Engineer: The target is the 4Fe-4S-binding domain of the Fe-S cluster biogenesis protein NfuA, from Spirochaetota.

Target sequence: MSEEINFDELSIVQKLRLIEDKLNQEVRPMLVLDGGDMEIVDLKEDEDGTLLLFIQYLGACNGCPSASTGTLMAIQQYLNVKISDRIEVIPVQ

Starting minibinder: NEEEEEEEEEDEEDLVRMILFMFEALRAMRRFMRNDDEGDKEEKREQLEELEEEYEILMRKREENDKPKYDRIIAFFEILIEMFRKVLNQ

Structure prediction before any mutation:
Amino acid sequence: MSEEINFDELSIVQKLRLIEDKLNQEVRPMLVLDGGDMEIVDLKEDEDGTLLLFIQYLGACNGCPSASTGTLMAIQQYLNVKISDRIEVIPVQ
Amino acid sequence: NEEEEEEEEEDEEDLVRMILFMFEALRAMRRFMRNDDEGDKEEKREQLEELEEEYEILMRKREENDKPKYDRIIAFFEILIEMFRKVLNQ
Repeated sequence: MSEEINFDELSIVQKLRLIEDKLNQEVRPMLVLDGGDMEIVDLKEDEDGTLLLFIQYLGACNGCPSASTGTLMAIQQYLNVKISDRIEVIPVQ
Repeated sequence: NEEEEEEEEEDEEDLVRMILFMFEALRAMRRFMRNDDEGDKEEKREQLEELEEEYEILMRKREENDKPKYDRIIAFFEILIEMFRKVLNQ
């Protein structure tokens, strides 16, 4: 019997750890296959409850900035499905 | 209720599968843009056809089951398809 933990009630550190675990399990391996990676820079909660996840995309796709944008969108969708639809991914340069 | 829990798990698995497919499509996009040769046009068309097929499946599921949680991923598929069409036409 597992206790359901409401994600919205977790501390910011607990939220970050859960997000990092999911990304490490399913997202980063796919990025590394194509010579890229990502790094979490920060996690902030906005006044309206939106979680701003600042991600730096590592690795360059020569001449394909659209693919980098699409990758960040896919990461956001993954987190919205697996964790919370209040997570927004913000690119950090 | 077991039937409701199973449906929710199937929906989540379905969405995750589609998102992972989006990562594969983005990986293919990067490959096409790095070393675009005339010999790769058939591969580009095949990838676009796969995207369009998955899009039709998502649209059918959205309409048949009235599941608005699919709206976001459908919108991203539309963006991906547009990106592939632009690459194919260049």

Analyst: All structures and binding effects here are model predictions, not experimental findings.

Engineer: Is the binder mutation R72L likely to strengthen binding?

Analyst: No, it probably weakens it. R72, on binder helix 3, hydrogen-bonds to target N80. A leucine side chain cannot do that, which may explain the loss, though the variant cannot be placed reliably.

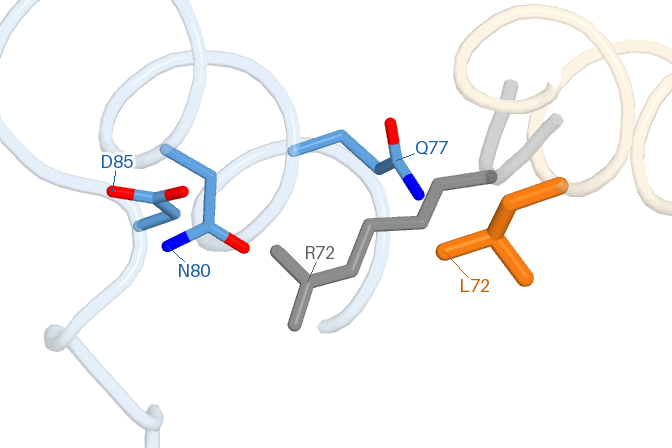
R72L near target Q77, N80 and D85, with the old side chain gray, the new one orange and target residues blue. In every panel, a dashed line is a polar contact in that particular model; the text follows the consensus of the predictions, so the two can differ.

Engineer: What does F76A do to affinity?

Analyst: It raises predicted affinity, making this the reference, the design later rounds build on and are compared with. Alanine on helix 3 still touches target M73, while binder M22 gains target A74 and binder R30 loses target C61. Less bulk may let the helices settle better.

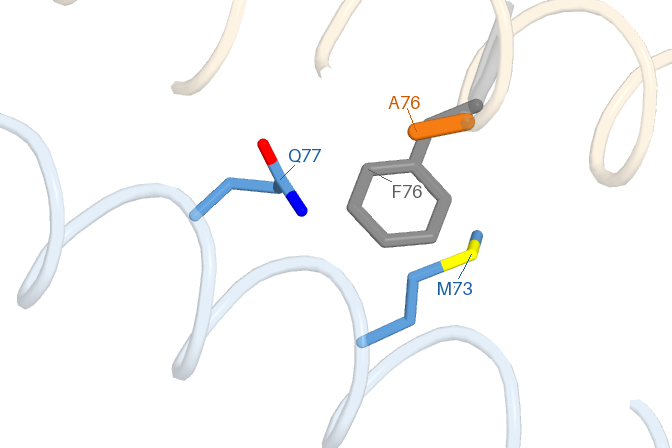
F76A beside target M73 and Q77.

Engineer: What is the net effect of R27M?

Analyst: A large predicted loss in binding. R27, on binder helix 1, lies against target D34, so its positive charge may suit that acidic spot. The methionine's position is too uncertain to say more.

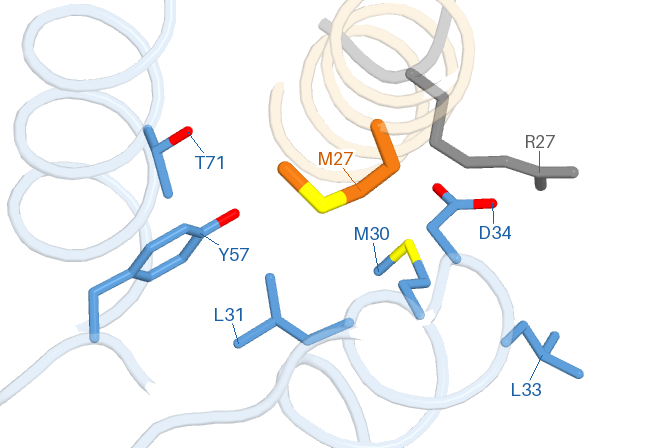
R27M with target M30, L31, L33 and D34.

Engineer: Does F23M leave binding better or worse?

Analyst: Far worse, as modelled. On helix 1, binder F23 sits among target V27, M30, L31, A74 and I75. Methionine keeps all but L31, and nearby contacts shift. A flexible chain probably fills this hydrophobic pocket less well than a broad ring.

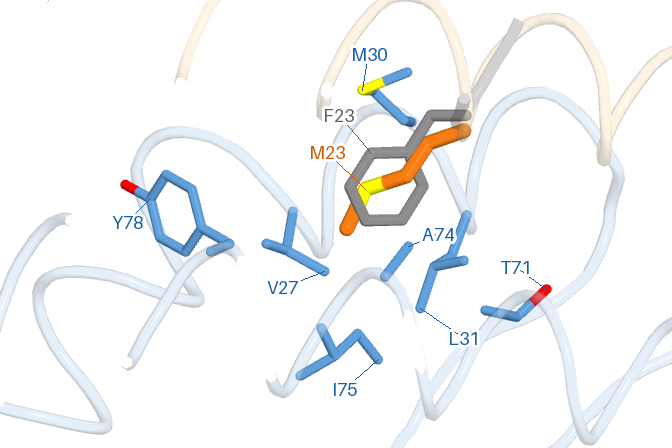
F23M among target V27, M30, L31, A74 and I75.

Engineer: Is I73Q likely to strengthen binding?

Analyst: No, it is predicted to weaken it greatly. Both side chains only graze target Q77 from helix 3, so the contacts don't explain this.

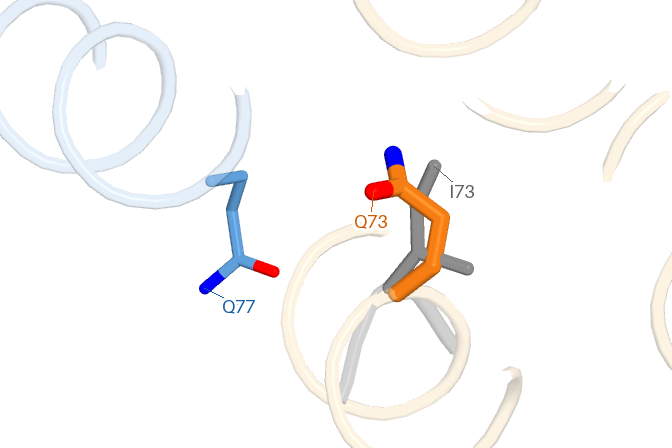
I73Q beside target Q77.

Engineer: What do V16I, L20I and K69R together do to affinity?

Analyst: They raise computed affinity and give a new reference. On helix 1, the larger I16 reaches target Y78 and V81 as well as K82, while I20 eases away from target M30. R69 on helix 3 merely brushes target V81. Hydrogen bonds appear from binder R30 to target Y57 and the A67 backbone, and from the binder's I73 backbone to target Q77. Broader hydrophobic contact may help, but no mutation can be credited alone.

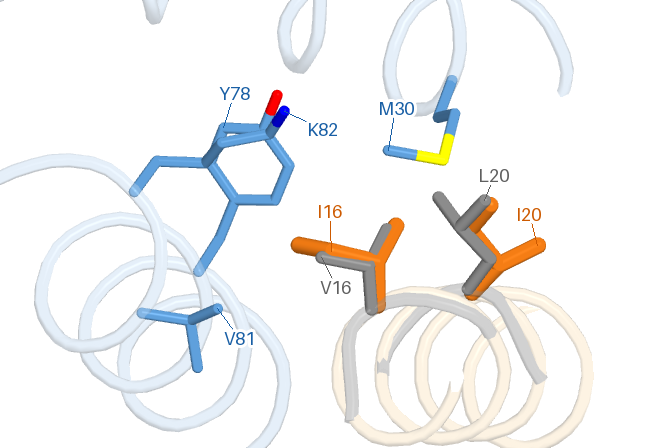
V16I and L20I with target M30, Y78, V81 and K82.

Engineer: What is the net effect of F23P?

Analyst: A large expected loss in binding, with no dependable picture of the complex. Proline removes the ring from the target's pocket and probably distorts helix 1 too.

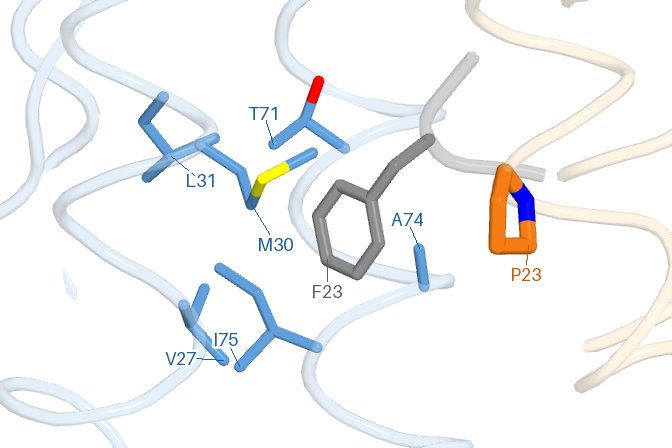
F23P among target V27, M30, L31, A74 and I75.

Engineer: Tell me whether L26I, R30M and A76F leave binding better or worse.

Analyst: Much worse, by prediction. On helix 1, binder R30 makes a salt bridge to target D34 and hydrogen bonds to target Y57, T71 and the A67 backbone. Methionine only touches A67. Binder I26 loses target T71, and F76 restores the bulk whose removal helped earlier. Binder R27 now pairs with D34, yet the lost polar network is a plausible cause, though not an isolated one.

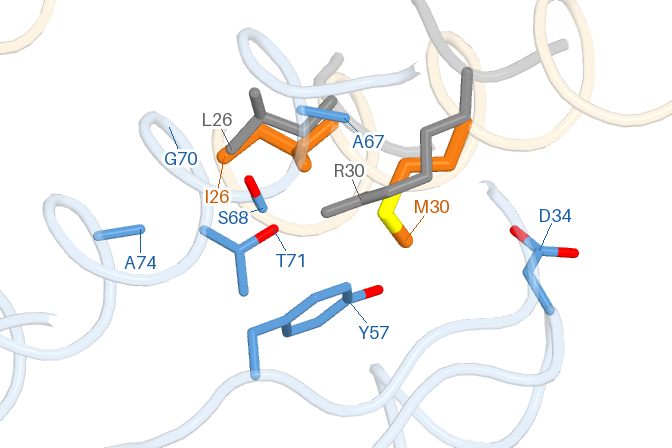
R30M and L26I with target D34, Y57, A67, G70 and T71.

Engineer: Are L26Q, I73L and I79W likely to strengthen binding?

Analyst: No, a steep drop is predicted. Binder Q26 trades contact with target T71 for hydrogen bonds to the backbone of target S66 and A67. On helix 3, L73 touches target Q77 without the backbone hydrogen bond, and W79 extends from target M73 to T69 and G70. Binder M29, M33 and R72 lose contacts too. Burying a polar amide or fitting tryptophan may be costly, but this round cannot separate them.

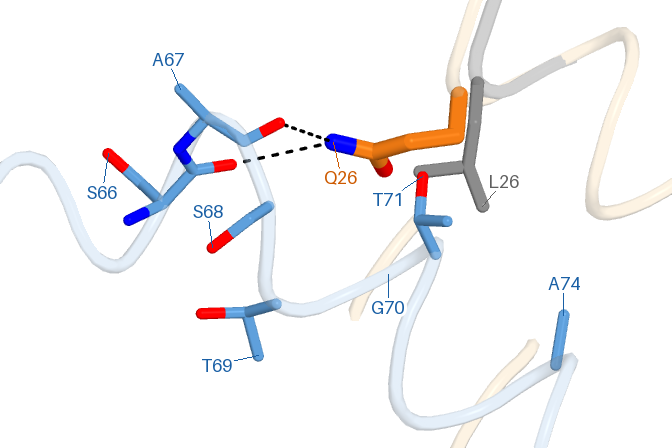
L26Q near target S66, A67, G70 and T71.

Engineer: What do E12F, R27L and I79P do to affinity?

Analyst: They lower predicted affinity sharply, and the new contacts are uncertain. Binder E12 on helix 1 gives up the charge that pairs with target K82, and R27 its charge beside target D34. Proline replaces a contact with target M73 and may kink helix 3. Any of these could contribute.

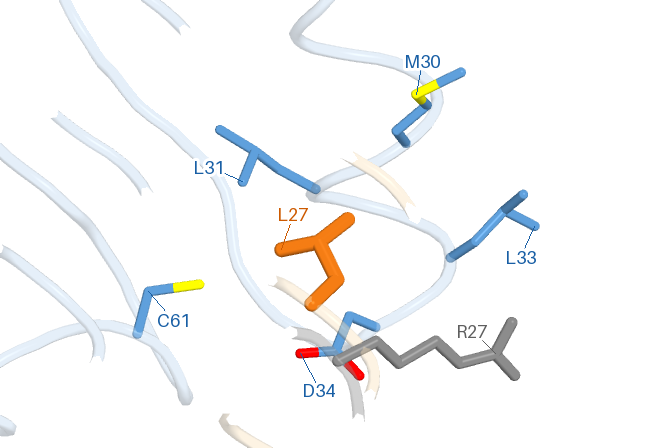
R27L near target M30, L31, L33 and D34.

Engineer: What is the net effect of F23L?

Analyst: A large loss in modelled binding. Leucine keeps target M30 and A74 but misses V27, L31 and I75. As with methionine, being hydrophobic seems insufficient without the ring's size and shape.

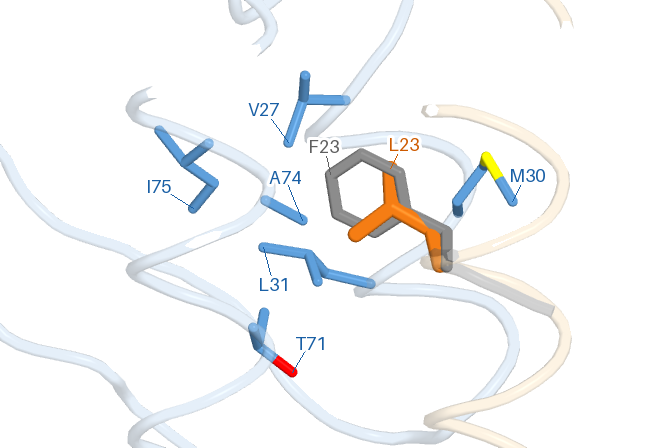
F23L among target V27, M30, L31, A74 and I75.

Engineer: Is binding better or worse with M22Y, M29V and R34M?

Analyst: Predicted to be worse. All lie on helix 1. Y22 keeps target A74, adds G70 and hydrogen-bonds to T71, but V29 loses target A67 and M34 loses a salt bridge to target D34. Binder F23 also slips from target V27 and I75. Together, those losses may outweigh the new bonds.

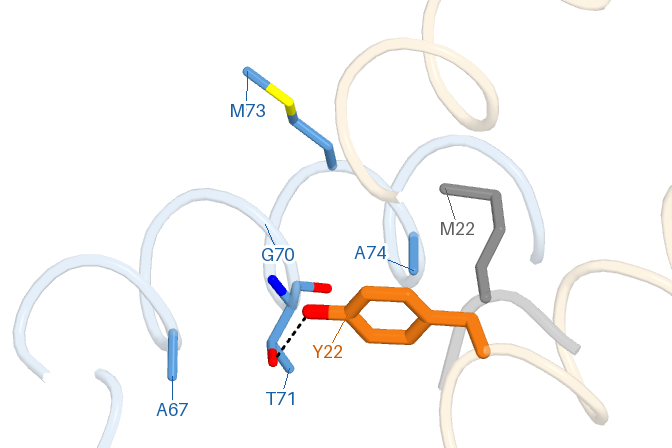
M22Y with target G70, T71 and A74.

Engineer: Is L80W likely to strengthen binding?

Analyst: No, it is expected to weaken it. On helix 3, leucine hardly reaches target M73, whereas tryptophan meets target G70, M73 and A74 and hydrogen-bonds to the G70 backbone. These gains don't explain the loss, though crowding is possible.

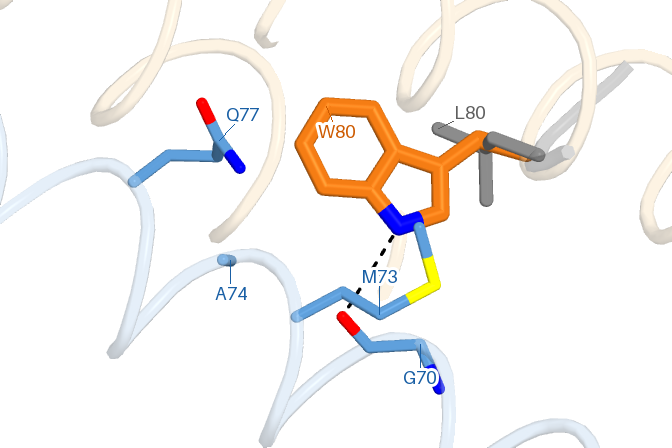
L80W beside target G70, M73 and A74.

Engineer: What do E12K, L15M and M83Q do to affinity?

Analyst: They lower computed affinity. On helix 1, K12 and M15 still touch target V81, but the charge reversal removes the salt bridge to target K82. On helix 3, Q83 hydrogen-bonds to the target's S66 backbone while losing T69 and G70. Hydrogen bonds to target Y57, Q77 and D85 also vanish, so no single cause stands out.

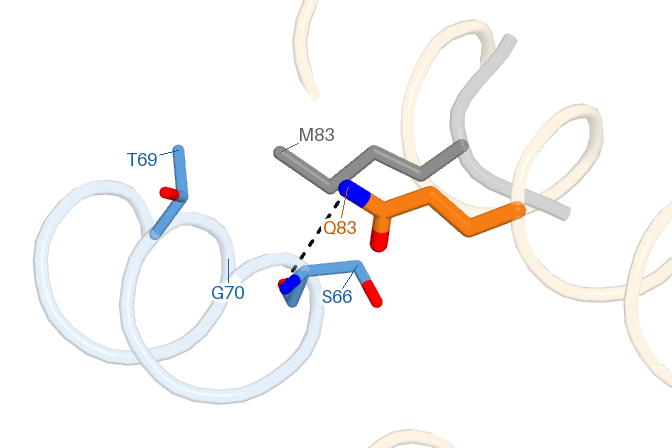
M83Q with target S66, T69 and G70.

Engineer: What is the net effect of I79V?

Analyst: Essentially none on predicted binding, so the reference stays. Valine still reaches target M73, suggesting isoleucine's extra carbon adds little.

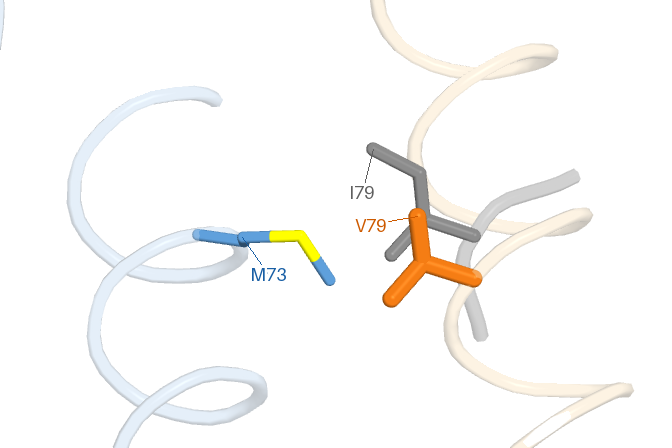
I79V beside target M73.

Engineer: Tell me whether I79F binds better or worse than the reference.

Analyst: Better, as modelled, and it becomes the reference. The ring keeps target M73 and spreads over S66, T69 and G70, where glycine probably leaves room for a flat side chain. Tryptophan covers similar ground in its losing round, but comes with other mutations.

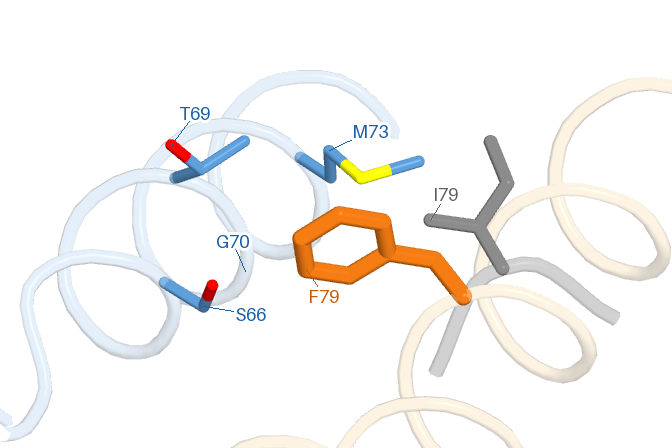
I79F with target S66, T69, G70 and M73.

Engineer: Is E12D likely to strengthen binding?

Analyst: No, it is predicted to be neutral, and E12 stays. Both acids touch target V81, and neither forms a salt bridge to target K82 in this background, so shortening seems to cost little.

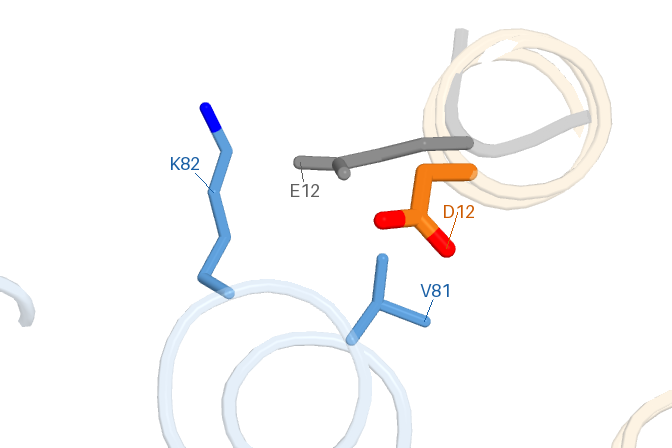
E12D near target V81 and K82.

Engineer: What does R27M do to affinity in this reference?

Analyst: It lowers predicted affinity, less severely than before. Methionine keeps arginine's contacts with target L33 and D34, which again suggests the charge matters. Elsewhere, binder R69 and R72 gain salt bridges to target D85, while R72 loses its hydrogen bond to that residue's backbone and binder R30 loses packing against target Y57.

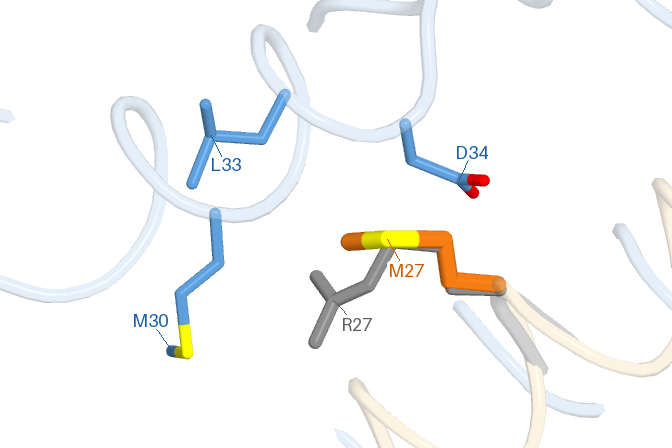
R27M with target M30, L33 and D34.

Engineer: Which design is best overall?

Analyst: The one carrying V16I, L20I, K69R, F76A and I79F, predicted to bind far better than the start.

Final sequence: NEEEEEEEEEDEEDLIRMIIFMFEALRAMRRFMRNDDEGDKEEKREQLEELEEEYEILMRKREENDKPRYDRIIAAFEFLIEMFRKVLNQ

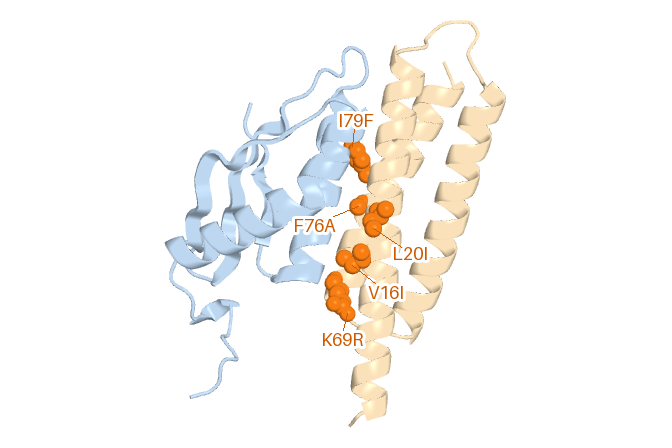
The final complex, with the target pale blue, the binder pale orange and side chains that differ from the start as orange spheres.

Engineer: What does this target want from a binder?

Analyst: On binder helix 1, the predictions favor phenylalanine at 23, in the pocket formed by target M30, L31, A74 and I75, and arginine at 27 beside target D34. Grouped mutations suggest keeping R30 for its polar bonds to target D34, Y57 and T71, I16 against target Y78 and V81, and L26 over target G70 and T71.

On helix 3, they favor arginine at 72 near target N80 and D85, isoleucine at 73, a small residue at 76 and phenylalanine at 79 across target S66, T69, G70 and M73.

They disfavor replacing the ring at binder position 23, removing those arginines, putting proline in the helices and adding bulk at 76 or 80. Extra contacts alone do not ensure better predicted binding.